# Mutating a minibinder against a peptidyl-prolyl cis-trans isomerase

Target, a peptidyl-prolyl cis-trans isomerase: MFKFLRYFIQTCLFFIFTNTMATESPVLHMVLEKGIVKIKTFSEKAPNTVKRIIELSESGFYDGLTFHRVISGFMAQGGDPNGDGTGGSGKNIKAEFNDIKHERGIVSMARANDPDSADSQFFICYDSHPFLDGKYTVWGKVIEGMNLIDRIPEGKGQNGQVLRNPTKIITIRLK

Starting minibinder: MKKALSPREIAKKLIKMFLDSISDEELSEEELDRKAEKIIEEMKSFSNKERVELIDEMFPDDFGEMLKLAVEALDKEEQ

All structures and changes in binding described here were computed, not measured.

## 1. K13W/F63N

K13W/F63N weakened the modelled interaction, and the starting design remained the template. In helix 1 of the binder, K13 had rested against the target's I71 and formed a salt bridge with its E154. F63, in helix 4, had lain against target N159. The mutant could not be placed reliably on the target. Losing either the charge pair or the phenyl ring could have been responsible.

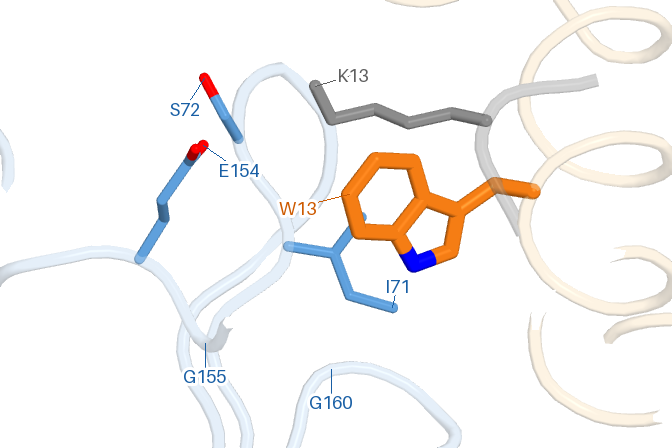
K13W near target I71, S72 and E154, with the old side chain gray, the new one orange and target residues blue. Throughout, dashed lines are the polar contacts of just the one model drawn; some don't hold up in repeat predictions, and the text doesn't count them.

## 2. E65F/L74M

The E65F/L74M mutant was predicted to stabilize the complex and became the template. In helix 4, E65 had touched only the target's N113, whereas F65 reached R111 and Y136 as well. The binder's K68 also gained a hydrogen bond to N113. An aromatic ring can lie well against both arginine and tyrosine, which made E65F the likelier contributor. Position 74 made no lasting target contact as either residue, though an indirect effect remained possible.

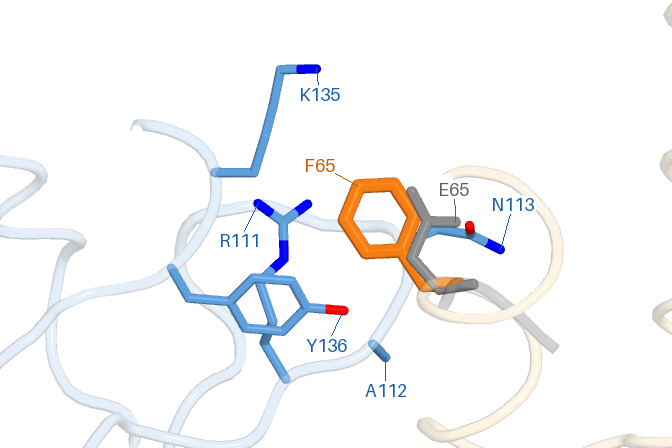
E65F beside target R111, N113 and Y136.

## 3. F65E/L69A

With F65E/L69A, the modelled interaction got much weaker. Restoring glutamate left position 65 with only the target's N113. One turn along helix 4, L69 had covered target F131, K135 and Y136, but alanine reached F131 alone. Binder I10 also lost target H129, and a new salt bridge from binder E72 to target K135 did not compensate. Both mutations took nonpolar surface away from Y136, a plausible source of the loss.

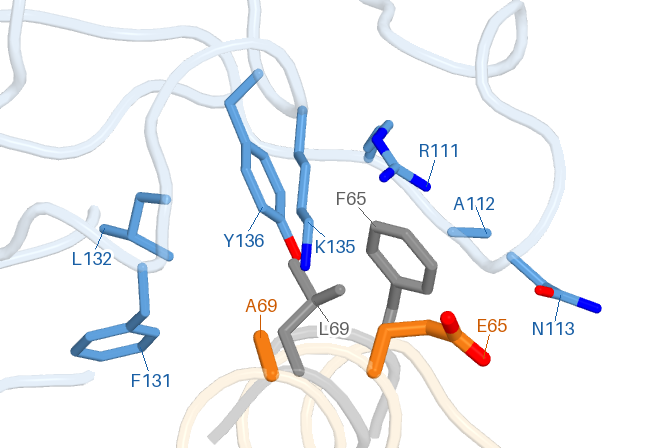
F65E/L69A with target R111, N113, F131, K135 and Y136.

## 4. M43F/F65E

M43F/F65E was predicted to destabilize the complex. This time E65 formed a salt bridge with the target's R111, in place of the ring's packing against R111, N113 and Y136. Position 43, in helix 2, had no persistent target contact before or after. The result suggested that an exposed charge pair was worth less here than broad aromatic contact, although M43F might have affected the binder's fold.

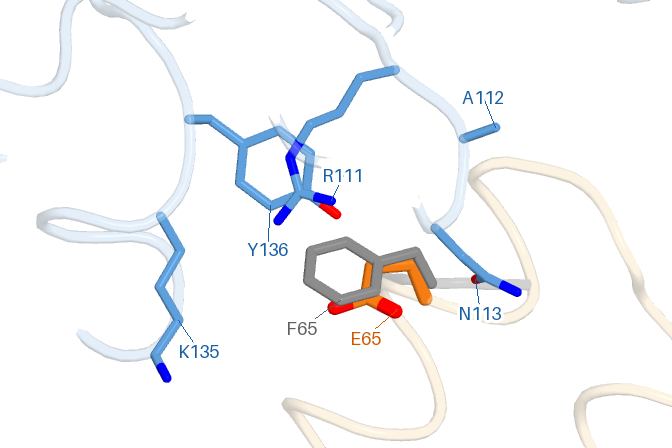
F65E near target R111, N113 and Y136.

## 5. L69D/A70V

A large predicted destabilization followed from L69D/A70V. In the template, both helix 4 residues touched the target's F131, and L69 also met its K135 and Y136. No dependable binding arrangement emerged for the mutant. Aspartate would have put a charge against aromatic rings and is a poor helix former, while valine added bulk next door. This mutant alone could not separate those effects.

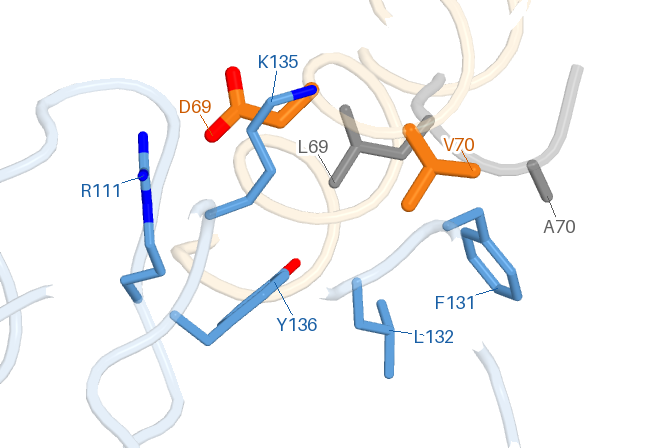
L69D/A70V laid onto the template's pose, near target F131, K135 and Y136.

## 6. F18Y/A70V

F18Y/A70V strengthened the modelled interaction, and both mutations were carried forward. Y18 in helix 1 kept the contact with the target's Q158, and V70 stayed against its F131. Elsewhere, binder P7 gained contact with F131, and binder M66 picked up target L132 and a backbone hydrogen bond to target Y136. Binder I10 lost target H129.

The binder may have settled more snugly around the aromatic patch, but neither mutation could be credited alone. Since valine was accommodated here, L69D became the likelier problem in mutant 5.

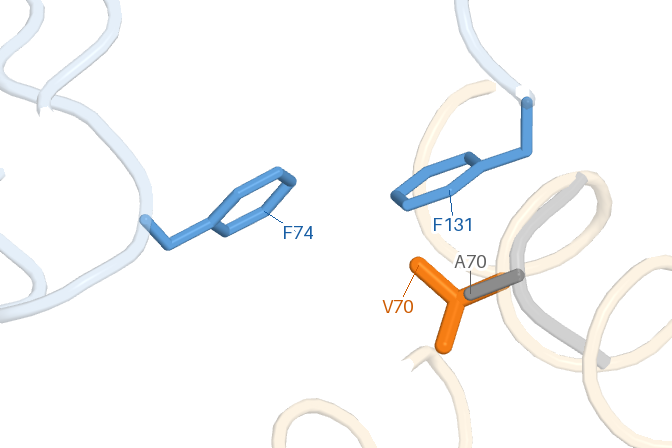
A70V next to target F74 and F131.

## 7. A4K

On its own, A4K made the modelled interaction far weaker. A4, in the binder's N-terminal loop, had sat against the target's D127. Lysine might have been expected to pair with that aspartate, yet the mutant had no trustworthy placement. The contacts did not explain this, though the site may have lacked room for a long side chain.

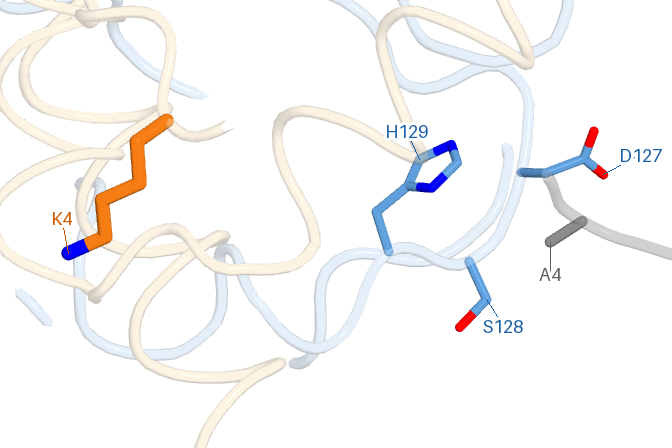
A4K laid onto the template's pose, beside target D127, S128 and H129.

## 8. M17K/S21E

The prediction for M17K/S21E, both in helix 1, was a less stable complex. M17 had lain across the target's I71, E154 and G160. Lysine kept G160, formed a salt bridge with E154 and hydrogen bonded to the backbone of target G155, but it left I71. E21 touched target Q158 as serine had. The polar gains possibly failed to repay the lost hydrophobic contact and the cost of stripping water from two new charges.

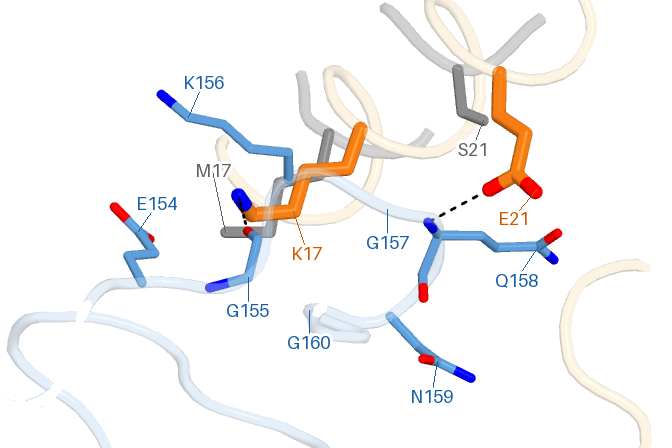
M17K/S21E along the target loop from E154 to G160.

## 9. D62N/L69A

D62N/L69A gave a weaker modelled interaction. At the start of helix 4, D62 had only grazed the target's R69, G85, R111 and A112, and asparagine settled against A112. Shortening L69 reduced its packing on target K135 and Y136 to faint contact with F131 and K135. As in mutant 3, a salt bridge appeared between binder E72 and K135 without rescuing the design. The missing leucine was a likely cause, although removing a negative charge near two arginines may also have mattered.

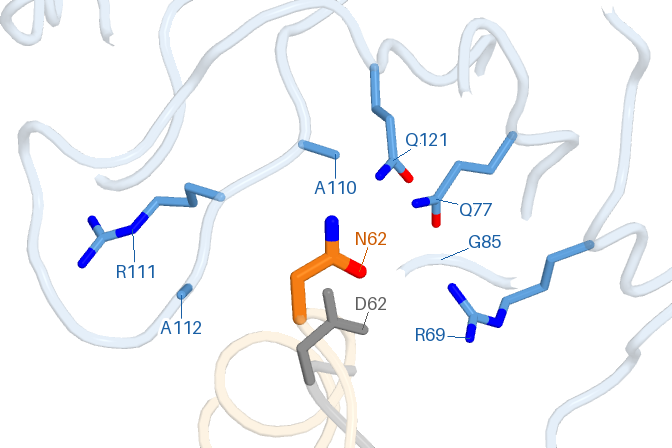
D62N among target R69, G85, R111 and A112.

## 10. A11L/L69P

The complex was predicted to lose stability with A11L/L69P. Position 11, in helix 1, made no regular target contact as either residue. P69 kept the target's K135 but lost its Y136. Binder M66 gave up target F123 and the backbone hydrogen bond to Y136, and binder F59 left target N159, while binder K13 gained a hydrogen bond to the backbone of target S72. Proline lacks the amide hydrogen that a helix needs, so a distorted helix 4 could account for the wider losses.

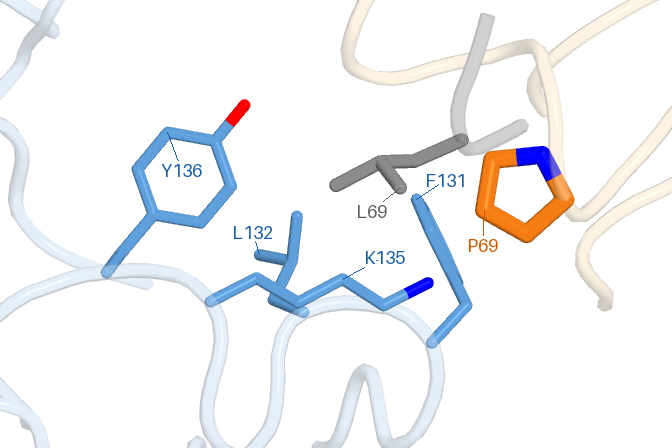
L69P near target F131, K135 and Y136.

## 11. Y18I/L67K

Y18I/L67K was predicted to destabilize the complex severely. Y18 had rested on the target's Q158, while L67 in helix 4 only brushed its N159. With no credible pose for the mutant, any explanation was tentative. Isoleucine lacks the flat ring that both phenylalanine and tyrosine had offered Q158, and a charge at 67 might have disturbed the binder's own packing.

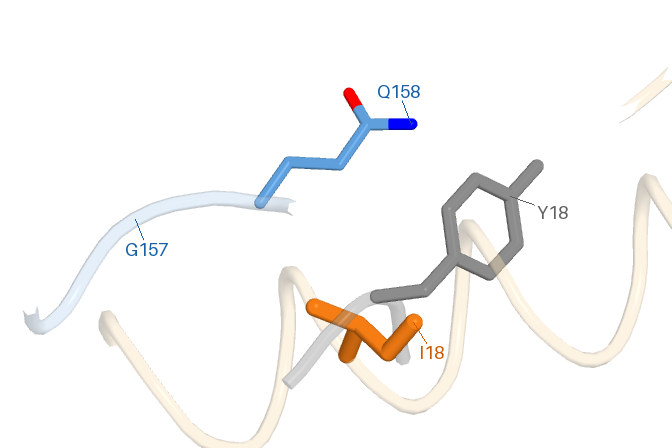
Y18I laid onto the template's pose, beside target G157 and Q158.

## 12. A4P/L67Y

The modelled interaction weakened sharply for A4P/L67Y. The template's A4 had touched the target's D127, and its L67 had been at the fringe of target N159. The mutant's position on the target was too uncertain to yield contacts. Proline could have constrained the N-terminal loop, or tyrosine could have crowded helix 4. Both positions had also been changed in earlier unfavorable mutants, so neither could be singled out.

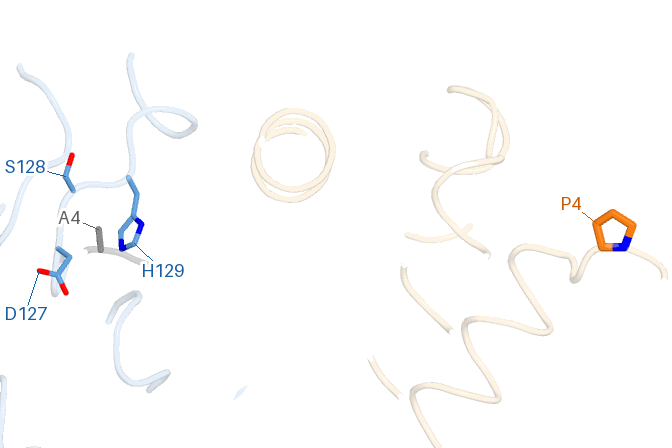
A4P laid onto the template's pose, near target D127, S128 and H129.

## 13. M17L/F63Q

For M17L/F63Q, the predicted destabilization was large. F63 had been nested among the target's R69, I71, M75 and N159, and M17 had met I71 from helix 1, along with target E154 and G160. No convincing complex was obtained. Glutamine, like asparagine in mutant 1, put a polar amide in place of the ring, which seemed the more disruptive change. Branched leucine might also have fitted less well than flexible methionine.

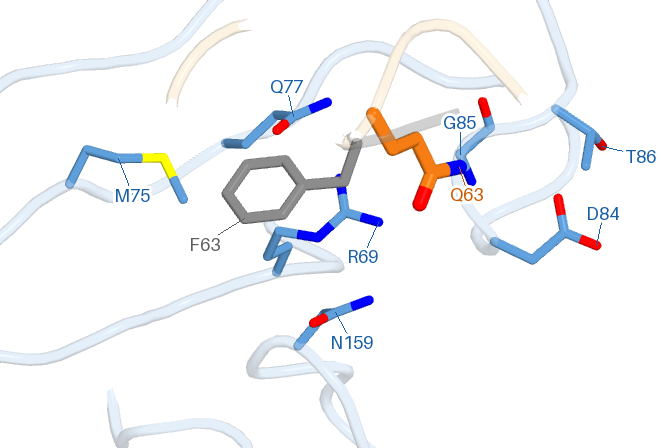
F63Q laid onto the template's pose, near target R69, M75 and N159.

## 14. D61S/F63R

D61S/F63R left the modelled interaction much weaker. In the loop before helix 4, D61 had formed a salt bridge with the target's R69 and a hydrogen bond with its N159, and serine kept neither. R63 lost the ring's packing and only skimmed target R69, D84, N159 and Q161. The binder shifted, separating its P7 from target F131 and its M17 from target E154, and breaking the backbone hydrogen bond from its M66 to target Y136. Removing an acid and adding a base beside R69 probably compounded the loss of hydrophobic contact.

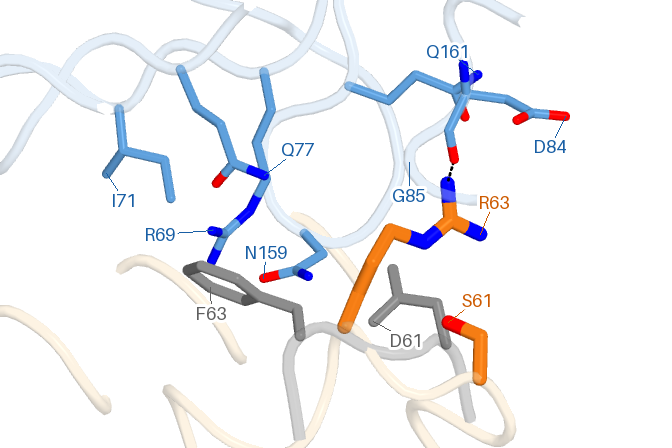
D61S/F63R with target R69, I71, D84, N159 and Q161.

## 15. M66T

The single mutation M66T was predicted to destabilize the complex. From helix 4, methionine had reached the target's F74, F123, L132 and Y136. Threonine retained packing only with F74, though it hydrogen bonded to Y136. Binder K13 gained a hydrogen bond to the backbone of target S72, and binder D62 gained contact with target A112. These additions apparently could not make up for leaving a hydrophobic pocket underfilled.

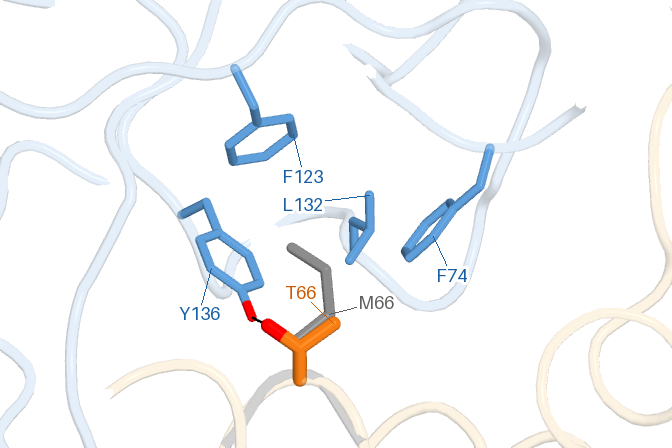
M66T among target F74, F123, L132 and Y136.

## 16. L67V

With L67V, the modelled interaction got stronger, and the mutant became the template. Leucine's marginal contact with the target's N159 disappeared, and valine made no lasting target contact, while binder D62 came to rest against target A112. A smaller side chain may have let helix 4 seat differently, but the contacts did not clearly explain the gain.

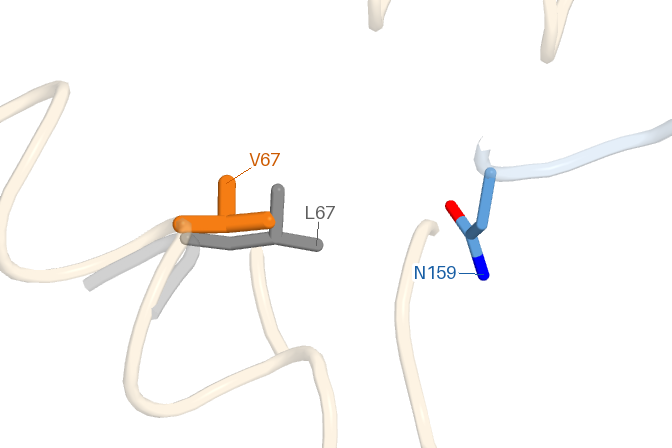
L67V near target N159.

## What the predictions favored

The best design carried F18Y/E65F/L67V/A70V/L74M. It had a confidently modelled interface and was predicted to form a far more stable complex than the starting design.

Final minibinder: MKKALSPREIAKKLIKMYLDSISDEELSEEELDRKAEKIIEEMKSFSNKERVELIDEMFPDDFGFMVKLVVEAMDKEEQ

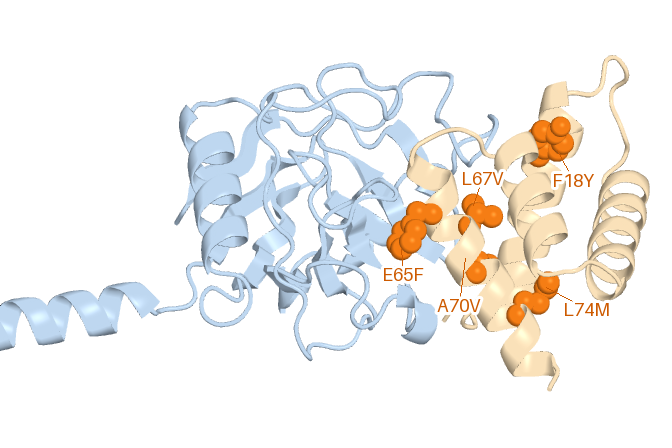
The whole final complex, with the target pale blue, the binder pale orange and the side chains that differ from the start as orange spheres.

The predictions favored a hydrophobic face on binder helix 4. A long nonpolar side chain at 66 filled the pocket formed by target F74, F123, L132 and Y136. Phenylalanine at 63 sat among target R69, I71, M75 and N159, and another at 65 lay against target R111, N113 and Y136. Leucine at 69 covered target K135 and Y136, V70 met target F131, and valine was preferred to leucine at 67.

Around that face, the favored binder kept a small A4 against target D127, M17 on target I71 and an aromatic residue at 18 against target Q158. Its K13 and D61 paired with target E154 and R69, respectively. Apart from positions 4, 66 and 67, these preferences rested on double mutants and were less certain.

The predictions argued against lysine at binder position 4, polar or charged replacements at 63, threonine at 66, and alanine, aspartate or proline at 69. Mutants that traded nonpolar packing for a salt bridge or hydrogen bond repeatedly had weaker modelled interactions with this target.